Reading the interface of a minibinder for a Pseudokineococcus anti-anti-sigma factor

The starting design is an 83-residue helical minibinder that rests its third and fourth helices against a mostly helical patch of an anti-anti-sigma factor from Pseudokineococcus. All structures and changes in binding here are computed, and none is measured.

Target: MGGVSDLGRPGSAPDEGTPVAPHEVAASHDGPLPSLEVVTADDGTGTLFLRGEVDLHAVETAGPDLDERLRTVATVHSGDVTFIDSMGLHCLITAAVAARGRQEKVRLVRPSRPVVQMLEITAMSDFFAVED

Starting binder: MNRVFRILKKYFRDGDPEEKRRLQLLERYARNGKDPVEVLADAIAFLYEKFRINPDRPEDQEEVRELFREFSEIFYEYLEEAQ

The predicted pose of the binder on its target:
């Protein structure tokens, strides 16, 4: 019927909650980093991190002021991107356009294959300074 | 800008009602003075969404690649002039 958690045990349920204690990778999961994040330096310069699946969910999770933050971006790190769609493309374009208004090119640092292929397919690679 | 919408209308002539509505809305924004660079960005994203090109097999859609190249050239011209 009810399992261990059902029996009102002495409150050892947490064992299961920290089980594997931790020795192992579970404790090393500090939580997944967000798929889309803009980190702002003290001088107001933004760095855009893209990770994993960059899609509508990633954009929604980043919050309502994302376009404003994207306009501060000078550098993009996208080496951990495994999938990117039109939502991610729009974010990169927003950053690139704002940087051109400052007479700069966004630095795109070691983009992963999905990012490179998307920019090649859409012929948008030249709007970025791609760096190894 | 007229060049952009001529291209979009060509590819969405047989599109579903939602795609046609979104295209009409984008065209209305352009006529009402929305920043041409933002209109182009929306158009490129819209095209990419429609053609959902698999990153592992982009070469299978040469016509779609040529379409994006044409849009990129228009976009580049706008950015150079907006310097």
């Amino acid at each position: 019927m009810g399992g261990v958690s059902d029996l009102g045990r002495p409150g050892s349920a947490p064992d299961e909650g920290t089980p594997v204690a931790p020795h192992e990778v579970a404790a090393s999961h500090d939580g997944p980093l967000p798929s889309l994040e803009v980190v702002t330096a003290d001088d107001g310069t933004g760095t855009l991190f893209l990770r994993g699946e960059v899609d509508l969910h990633a954009v929604e999770t980043a919050g309502p002021d994302l376009d404003e933050r994207l306009r501060t971006v000078a550098t993009v790190h996208s080496g951990d991107v495994t999938f990117i769609d039109s939502m991610g493309l729009h974010c990169l374009i927003t950053a690139a356009v704002a940087a051109r208004g400052r007479q700069e090119k966004v630095r795109l640092v070691r983009p992963s294959r999905p990012v490179v292929q998307m920019l090649e397919i859409t012929a948008m690679s030249d709007f970025f300074a791609v760096e190894d | 800008m007229n060049r952009v919408f001529r291209i979009l209308k060509k590819y969405f002539r047989d599109g579903d009602p939602e795609e046609k509505r979104r295209l009409q809305l984008l065209e209305r924004y352009a006529r009402n003075g929305k920043d041409p660079v933002e209109v182009l960005a929306d158009a490129i994203a819209f095209l990419y969404e429609k053609f959902r090109i698999n990153p592992d097999r982009p070469e299978d859609q040469e016509e779609v690649r040529e379409l994006f190249r044409e849009f990129s050239e228009i976009f580049y011209e706008y950015l150079e002039e907006a310097q």

From the binder's third helix, V37, A41 and I44 meet target V97, I93 and M124 respectively, D42 hydrogen-bonds to target H90, and Y48 lies among target D85, S86, L89, M118 and T122. The fourth helix contributes F68, F75, Y76 and L79, plus S72, which hydrogen-bonds to the backbone of target A123. Each mutant is compared with the parent sequence, meaning the best design up to that point.

The first mutant has P to V at position 55, a loop site with no lasting target contact, and F to A at position 68, where the ring rests on target I121 and T122. It is predicted to be far less able to bind, and the model cannot place it reliably. Stripping away the ring is a plausible cause, though losing proline could also loosen the loop.

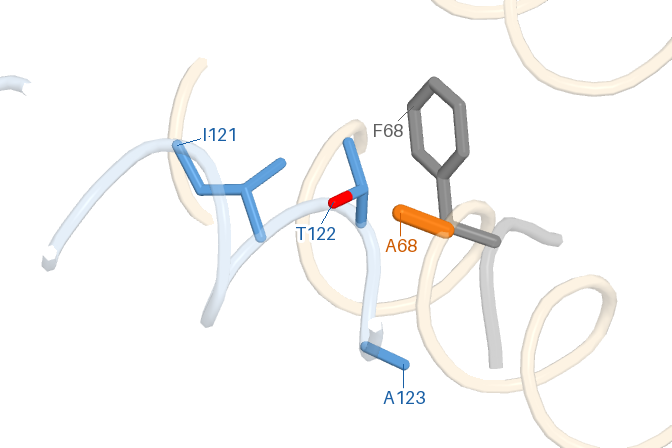
F to A at binder position 68, overlaid on the parent's pose near target I121, T122 and A123, with the old side chain gray, the new one orange and target residues blue. The close-ups each come from a single predicted structure, whose polar contacts are dashed; the description keeps to bonds found in a majority of the models.

Next come F to E at position 75 and Q to H at position 83. F75 sits against target I93, V97, M124 and F127, while the terminal Q83 grazes target R100 and Q103. Predicted affinity is much lower, with no dependable docking. I suspect the cost of pushing a carboxylate into that greasy patch, although the substitutions are not separated.

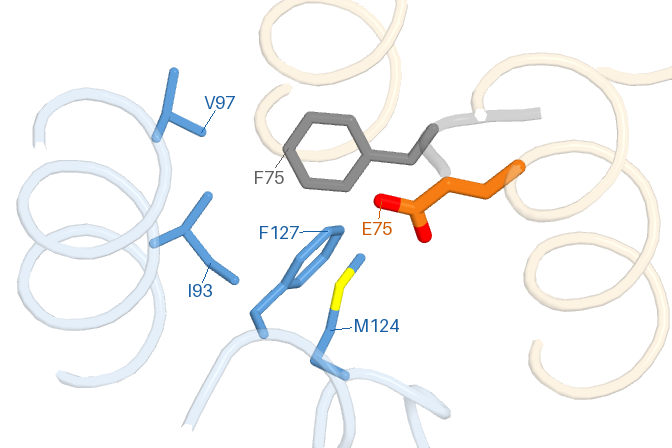
F to E at position 75, with target I93, V97, M124 and F127.

E to D at position 80 shortens a fourth-helix side chain that only brushes target R100. The way I read the prediction, this is a non-event for binding, and the parent stays. D80 holds no regular contact, but there was little to lose.

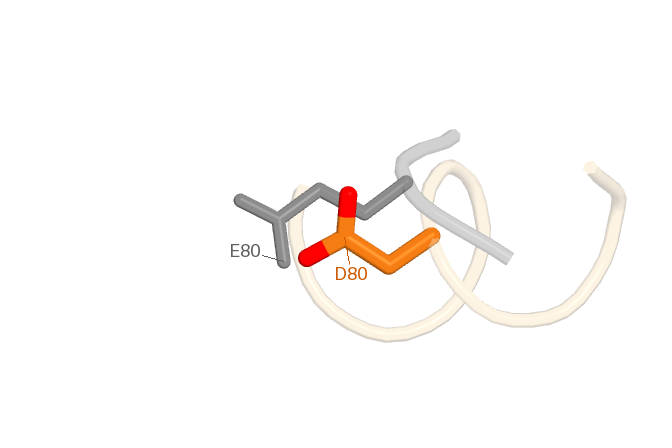
E to D at position 80, with the parent overlaid on the new pose and no target residue near enough to draw.

F to L at position 68 changes only the residue lying on target I121 and T122. This mutant is expected to bind less strongly, and its placement is uncertain. Leucine is still hydrophobic, so the ring's size or flat shape probably matters too.

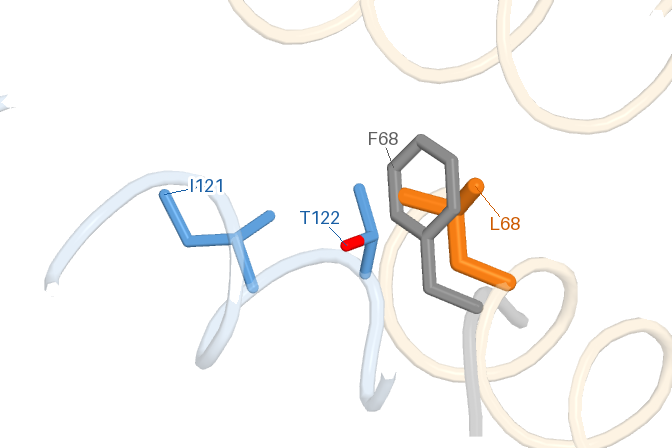
F to L at position 68, with target I121 and T122.

Another mutant combines F to M at position 68, by target I121 and T122, with L to V at position 79, which touches target R100 and F127. The model leaves it less able to bind and finds no convincing arrangement. Methionine lacks a rigid face and valine has less reach, so either could be responsible.

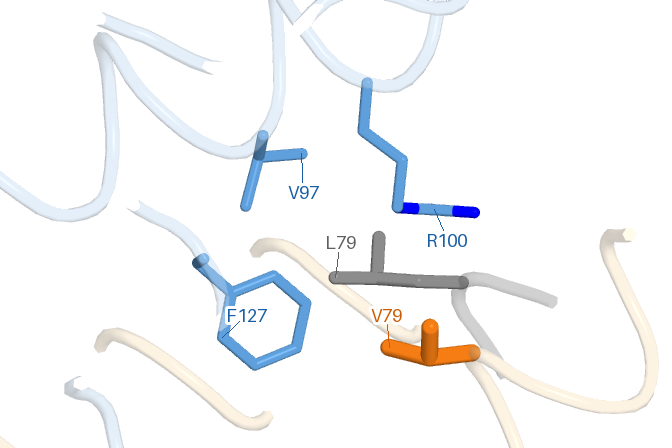
L to V at position 79, with target V97, R100 and F127.

Y to L at position 48 replaces the ring nestled among target D85, S86, L89, M118 and T122. It comes with P to I at position 58, a fourth-helix site off the interface. Computed affinity is lower, and the binding geometry is unresolved. Leucine may be a poor stand-in for tyrosine in this partly polar niche, though the proline change could contribute.

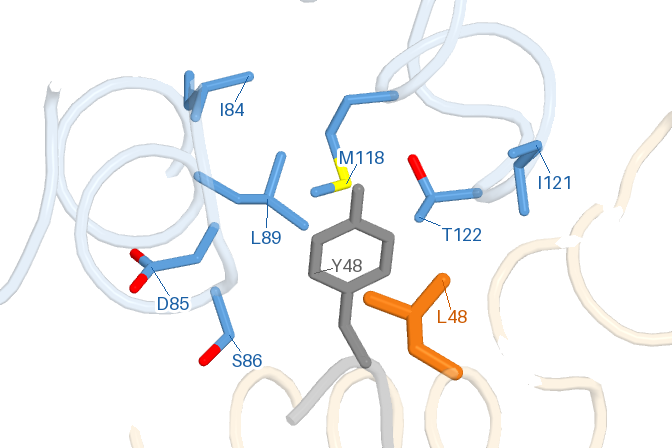
Y to L at position 48, with target D85, S86, L89, M118 and T122 among the residues shown.

D to E at position 56, a loop residue that does not engage the target, is paired with F to M at position 68, again over target I121 and T122. The prediction is a loss for binding, without a trustworthy pose. Both methionine mutants fall back with different partners, which points toward their shared substitution.

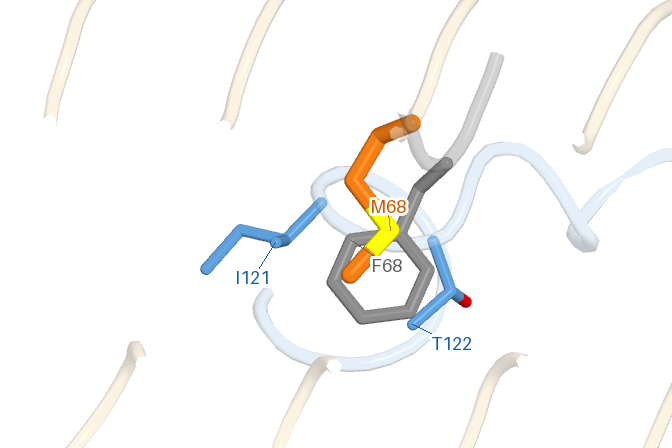
F to M at position 68, with target I121 and T122.

Y to D at position 48 and Y to R at position 76 put charges in place of rings, the former beside target D85, L89 and M118, the latter against target F127. This mutant is expected to bind far less strongly and has no settled placement. An aspartate might both vacate the niche and repel target D85, but the arginine's share is unknown.

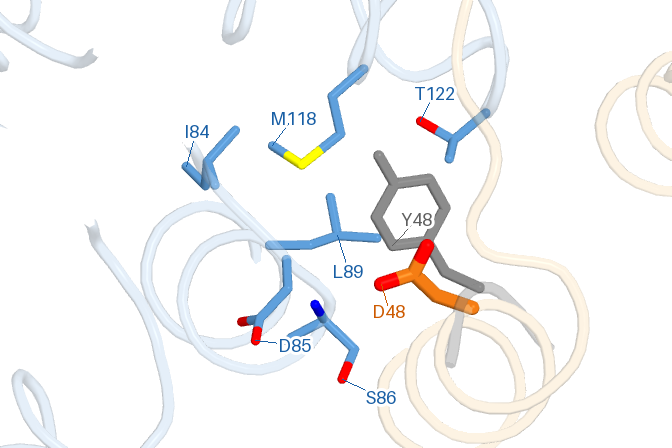
Y to D at position 48, overlaid on the parent's pose near target D85, S86, L89, M118 and T122.

Then there is F to Q at position 68, facing target I121 and T122, with E to A at position 80, on the fringe of target R100. The pair is predicted to leave the binder much less able to bind, and it cannot be docked with confidence. Since E80 does so little, a polar amide against isoleucine is the likelier problem.

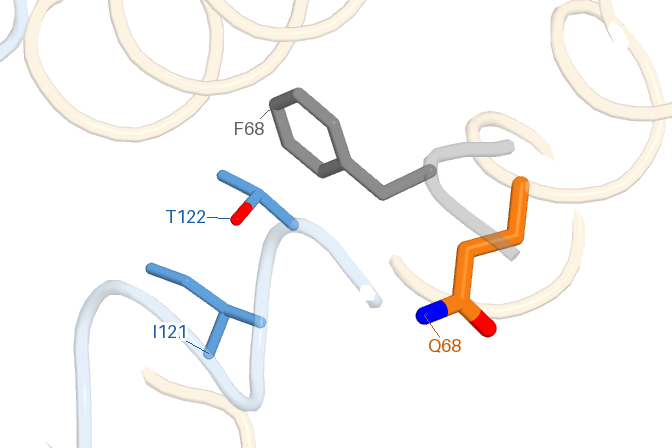
F to Q at position 68, with target I121 and T122.

R to W at position 65, a fourth-helix residue with no persistent contact, accompanies F to L at position 68, next to target I121 and T122. Modelled affinity is far lower, and the pose is again unreliable. Leucine alone cost less, so the bulky tryptophan seems to add trouble instead of replacing the missing ring.

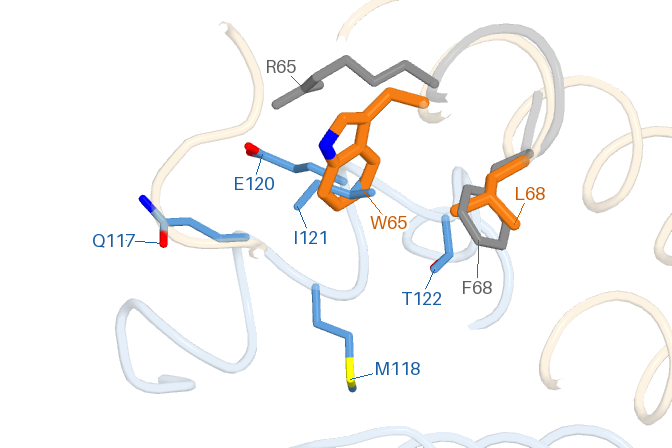
R to W at position 65 and F to L at position 68, overlaid on the parent's pose near target Q117, M118, E120, I121 and T122.

F to S at position 68 puts a small polar residue where the ring covers target I121 and T122. I read the prediction as a large loss for binding, with no clear docked position. This single substitution does more harm than leucine, suggesting that hydrophobic bulk preserves part of what phenylalanine provides.

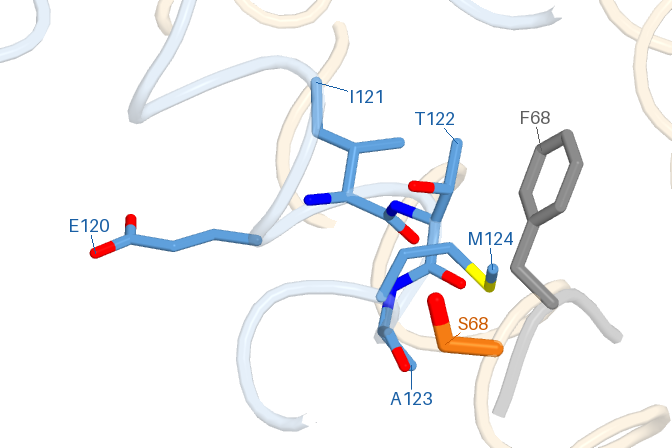
F to S at position 68, overlaid on the parent's pose near target I121, T122 and A123.

R to K at position 65, clear of the target, comes with Y to S at position 76, whose ring leans on target F127. The mutant is expected to bind more strongly and becomes the parent sequence. K65 stays unengaged and S76 only skims F127. Elsewhere, binder E38 gains a salt bridge to target R71, and binder E49 hydrogen-bonds to target S86 while coming close to the like-charged D85. Removing the tyrosine may let the helices settle differently, but neither substitution can take the credit alone.

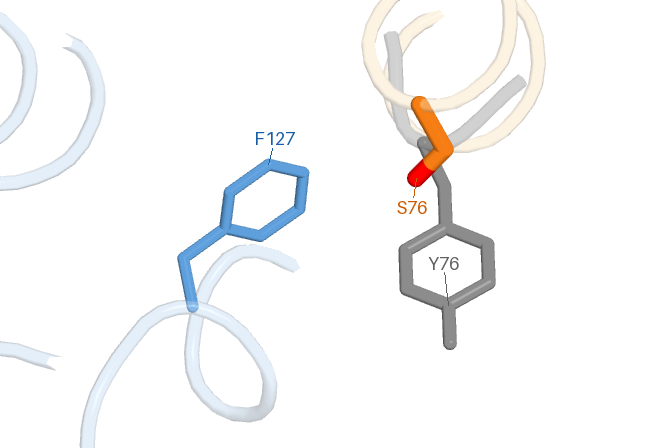
Y to S at position 76, with target F127.

F to L at position 75 trims the residue set against target I93, V97, M124 and F127. It is predicted to make the binder far better able to bind, and it is carried forward. L75 keeps V97, M124 and F127 but lets go of I93, while binder L79 now reaches target V97. Binder E49 loses both its bond to S86 and its awkward approach to D85. My inference is that leucine fills this hydrophobic patch with less crowding.

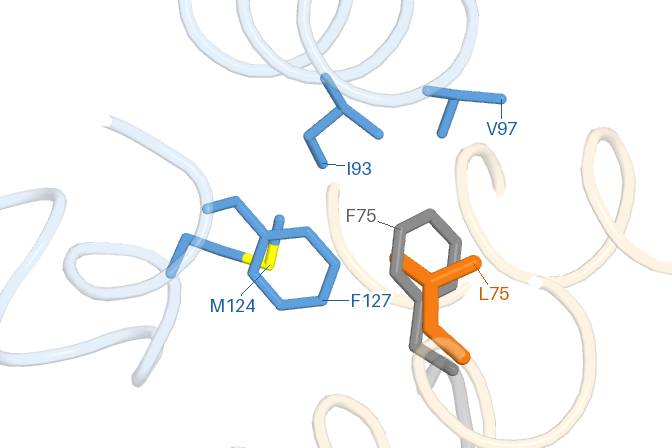
F to L at position 75, with target I93, V97, M124 and F127.

Y to F at position 11, in the first helix and off the interface, is joined by V to A at position 37, which rests on target V97. Predicted affinity is about the same, so the parent is unchanged. A37 hardly reaches V97 and binder R52 leaves target D85, but binder A41 settles onto target I93, perhaps compensating.

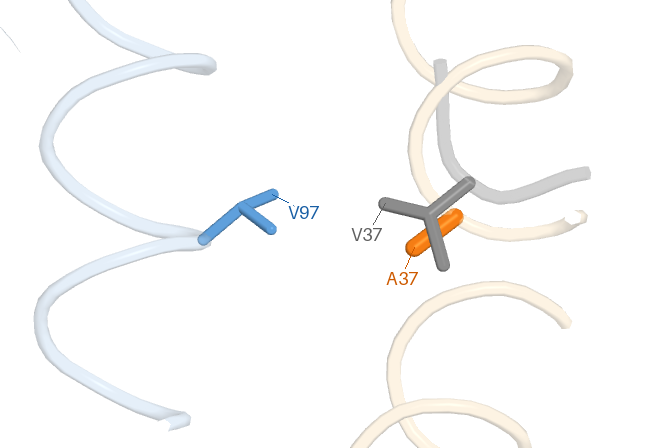
V to A at position 37, with target V97.

Q to D at position 24, a noncontacting site in the second helix, comes with A to G at position 41, which lightly touches target H90 and I93. The modelled result is a loss for binding. G41 retains only a faint touch on I93. Binder F51, R52 and L79 lose contacts with target I121, D85 and V97 respectively, while binder I53 picks up I121 and binder Q83 hydrogen-bonds to target Q103. Glycine may destabilize the third helix, though it is not tested alone.

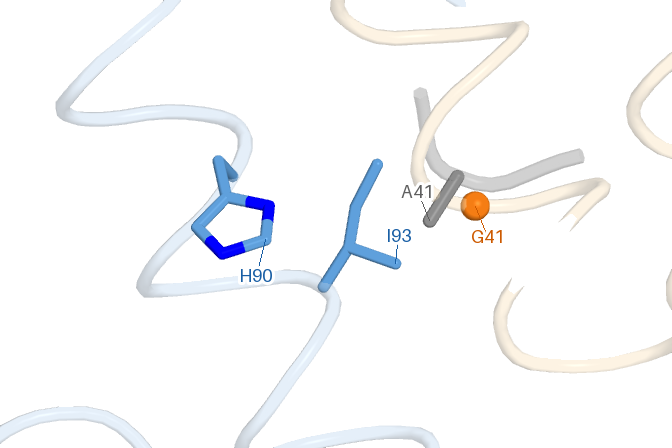
A to G at position 41, with target H90 and I93.

R to A at position 69 removes a side chain that grazes target A123, and L to A at position 75 shrinks the one meeting target V97, M124 and F127. This mutant is expected to bind much less strongly. A69 still grazes A123, but A75 keeps only F127. Binder F51 and R52 lose contacts, and new ones from binder A41, I44 and A45 do not make up the difference. Alanine probably leaves the hydrophobic patch underfilled.

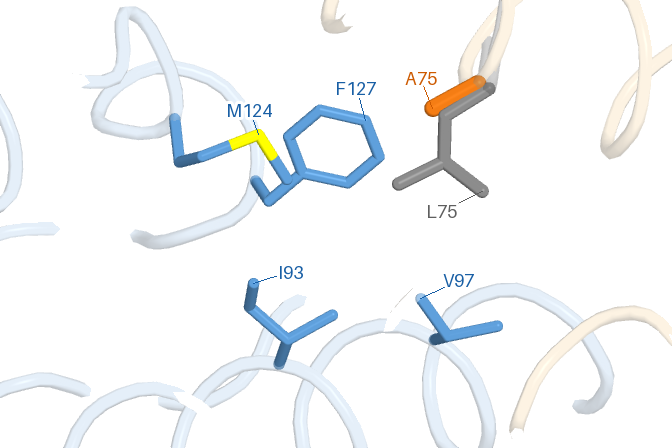
L to A at position 75, with target I93, V97, M124 and F127.

A to M at position 45, against target H90, is combined with S to V at position 76, at the edge of target F127. The model makes this binder far less able to bind. M45 adds target S86 and V76 sits more firmly on F127, yet binder D42 loses its hydrogen bond to H90, and binder F51 and R52 shed contacts. Extra bulk at either site may prop the surfaces apart.

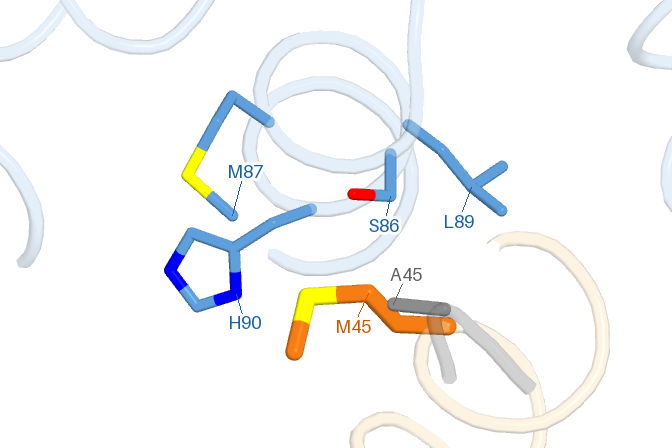
A to M at position 45, with target S86, M87, L89 and H90.

F to A at position 51 and R to Q at position 52 alter the end of the third helix and the following loop. F51 touches target I121, and R52 lies against target F83 and D85. Predicted affinity is higher, and this becomes the parent sequence. Neither new residue keeps a regular contact, so the contacts do not explain the gain. The old ones are evidently dispensable, which makes their loss a weak explanation for the preceding setbacks.

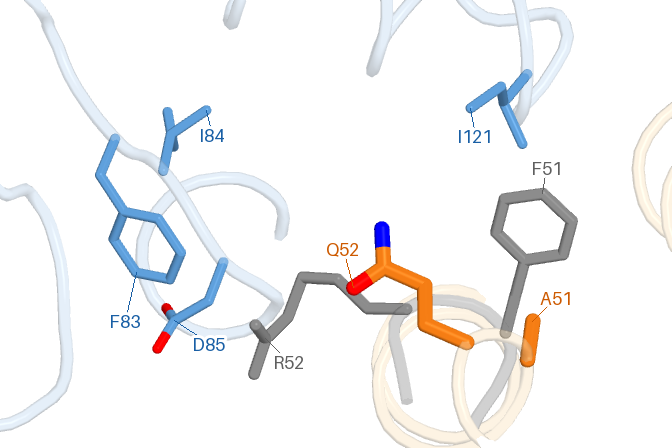
F to A at position 51 and R to Q at position 52, with target F83, I84, D85 and I121.

E to D at position 80 returns on this new parent, where E80 still just brushes target R100. As predicted by the model, it is a non-event for binding and is not kept. D80 does form a salt bridge with R100, but an exposed ion pair may gain little over contact with water.

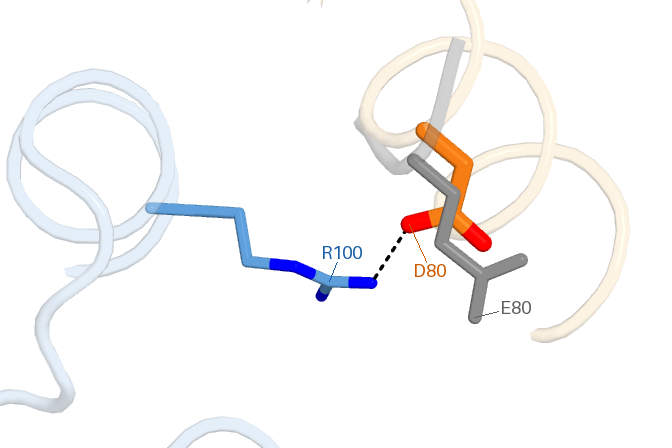
E to D at position 80, with target R100.

The best design overall therefore carries A51, Q52, K65, L75 and S76. It is predicted to bind far better than the starting design, with a confidently modelled interface.

Final binder: MNRVFRILKKYFRDGDPEEKRRLQLLERYARNGKDPVEVLADAIAFLYEKAQINPDRPEDQEEVKELFREFSEILSEYLEEAQ

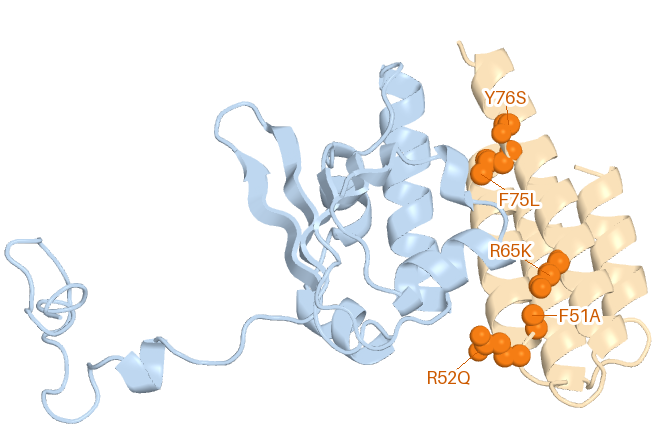
The final complex, with the target pale blue, the binder pale orange and side chains that differ from the start as orange spheres.

For this target, the predictions favor a hydrophobic contact surface with carefully sized side chains. The binder's clearest preferences are phenylalanine at 68, over target I121 and T122, and leucine at 75, by target M124 and F127. Paired substitutions also support keeping Y48 in its partly polar niche, L79 by target V97, R100 and F127, alanine at 41 and 45, and a small residue at 76. The favored design retains polar links from binder E38 to target R71, D42 to H90, and S72 and Q83 to the backbone of A123 and R100, although their individual worth is not established.

The predictions argue against shrinking position 68 or making it polar and, less directly, against acids at 48 or 75, alanine at 75, glycine at 41 and added bulk at 45 or 65. They do not reward contacts for their own sake: the large side chains at 51 and 52 can go, and a salt bridge from position 80 brings no computed benefit.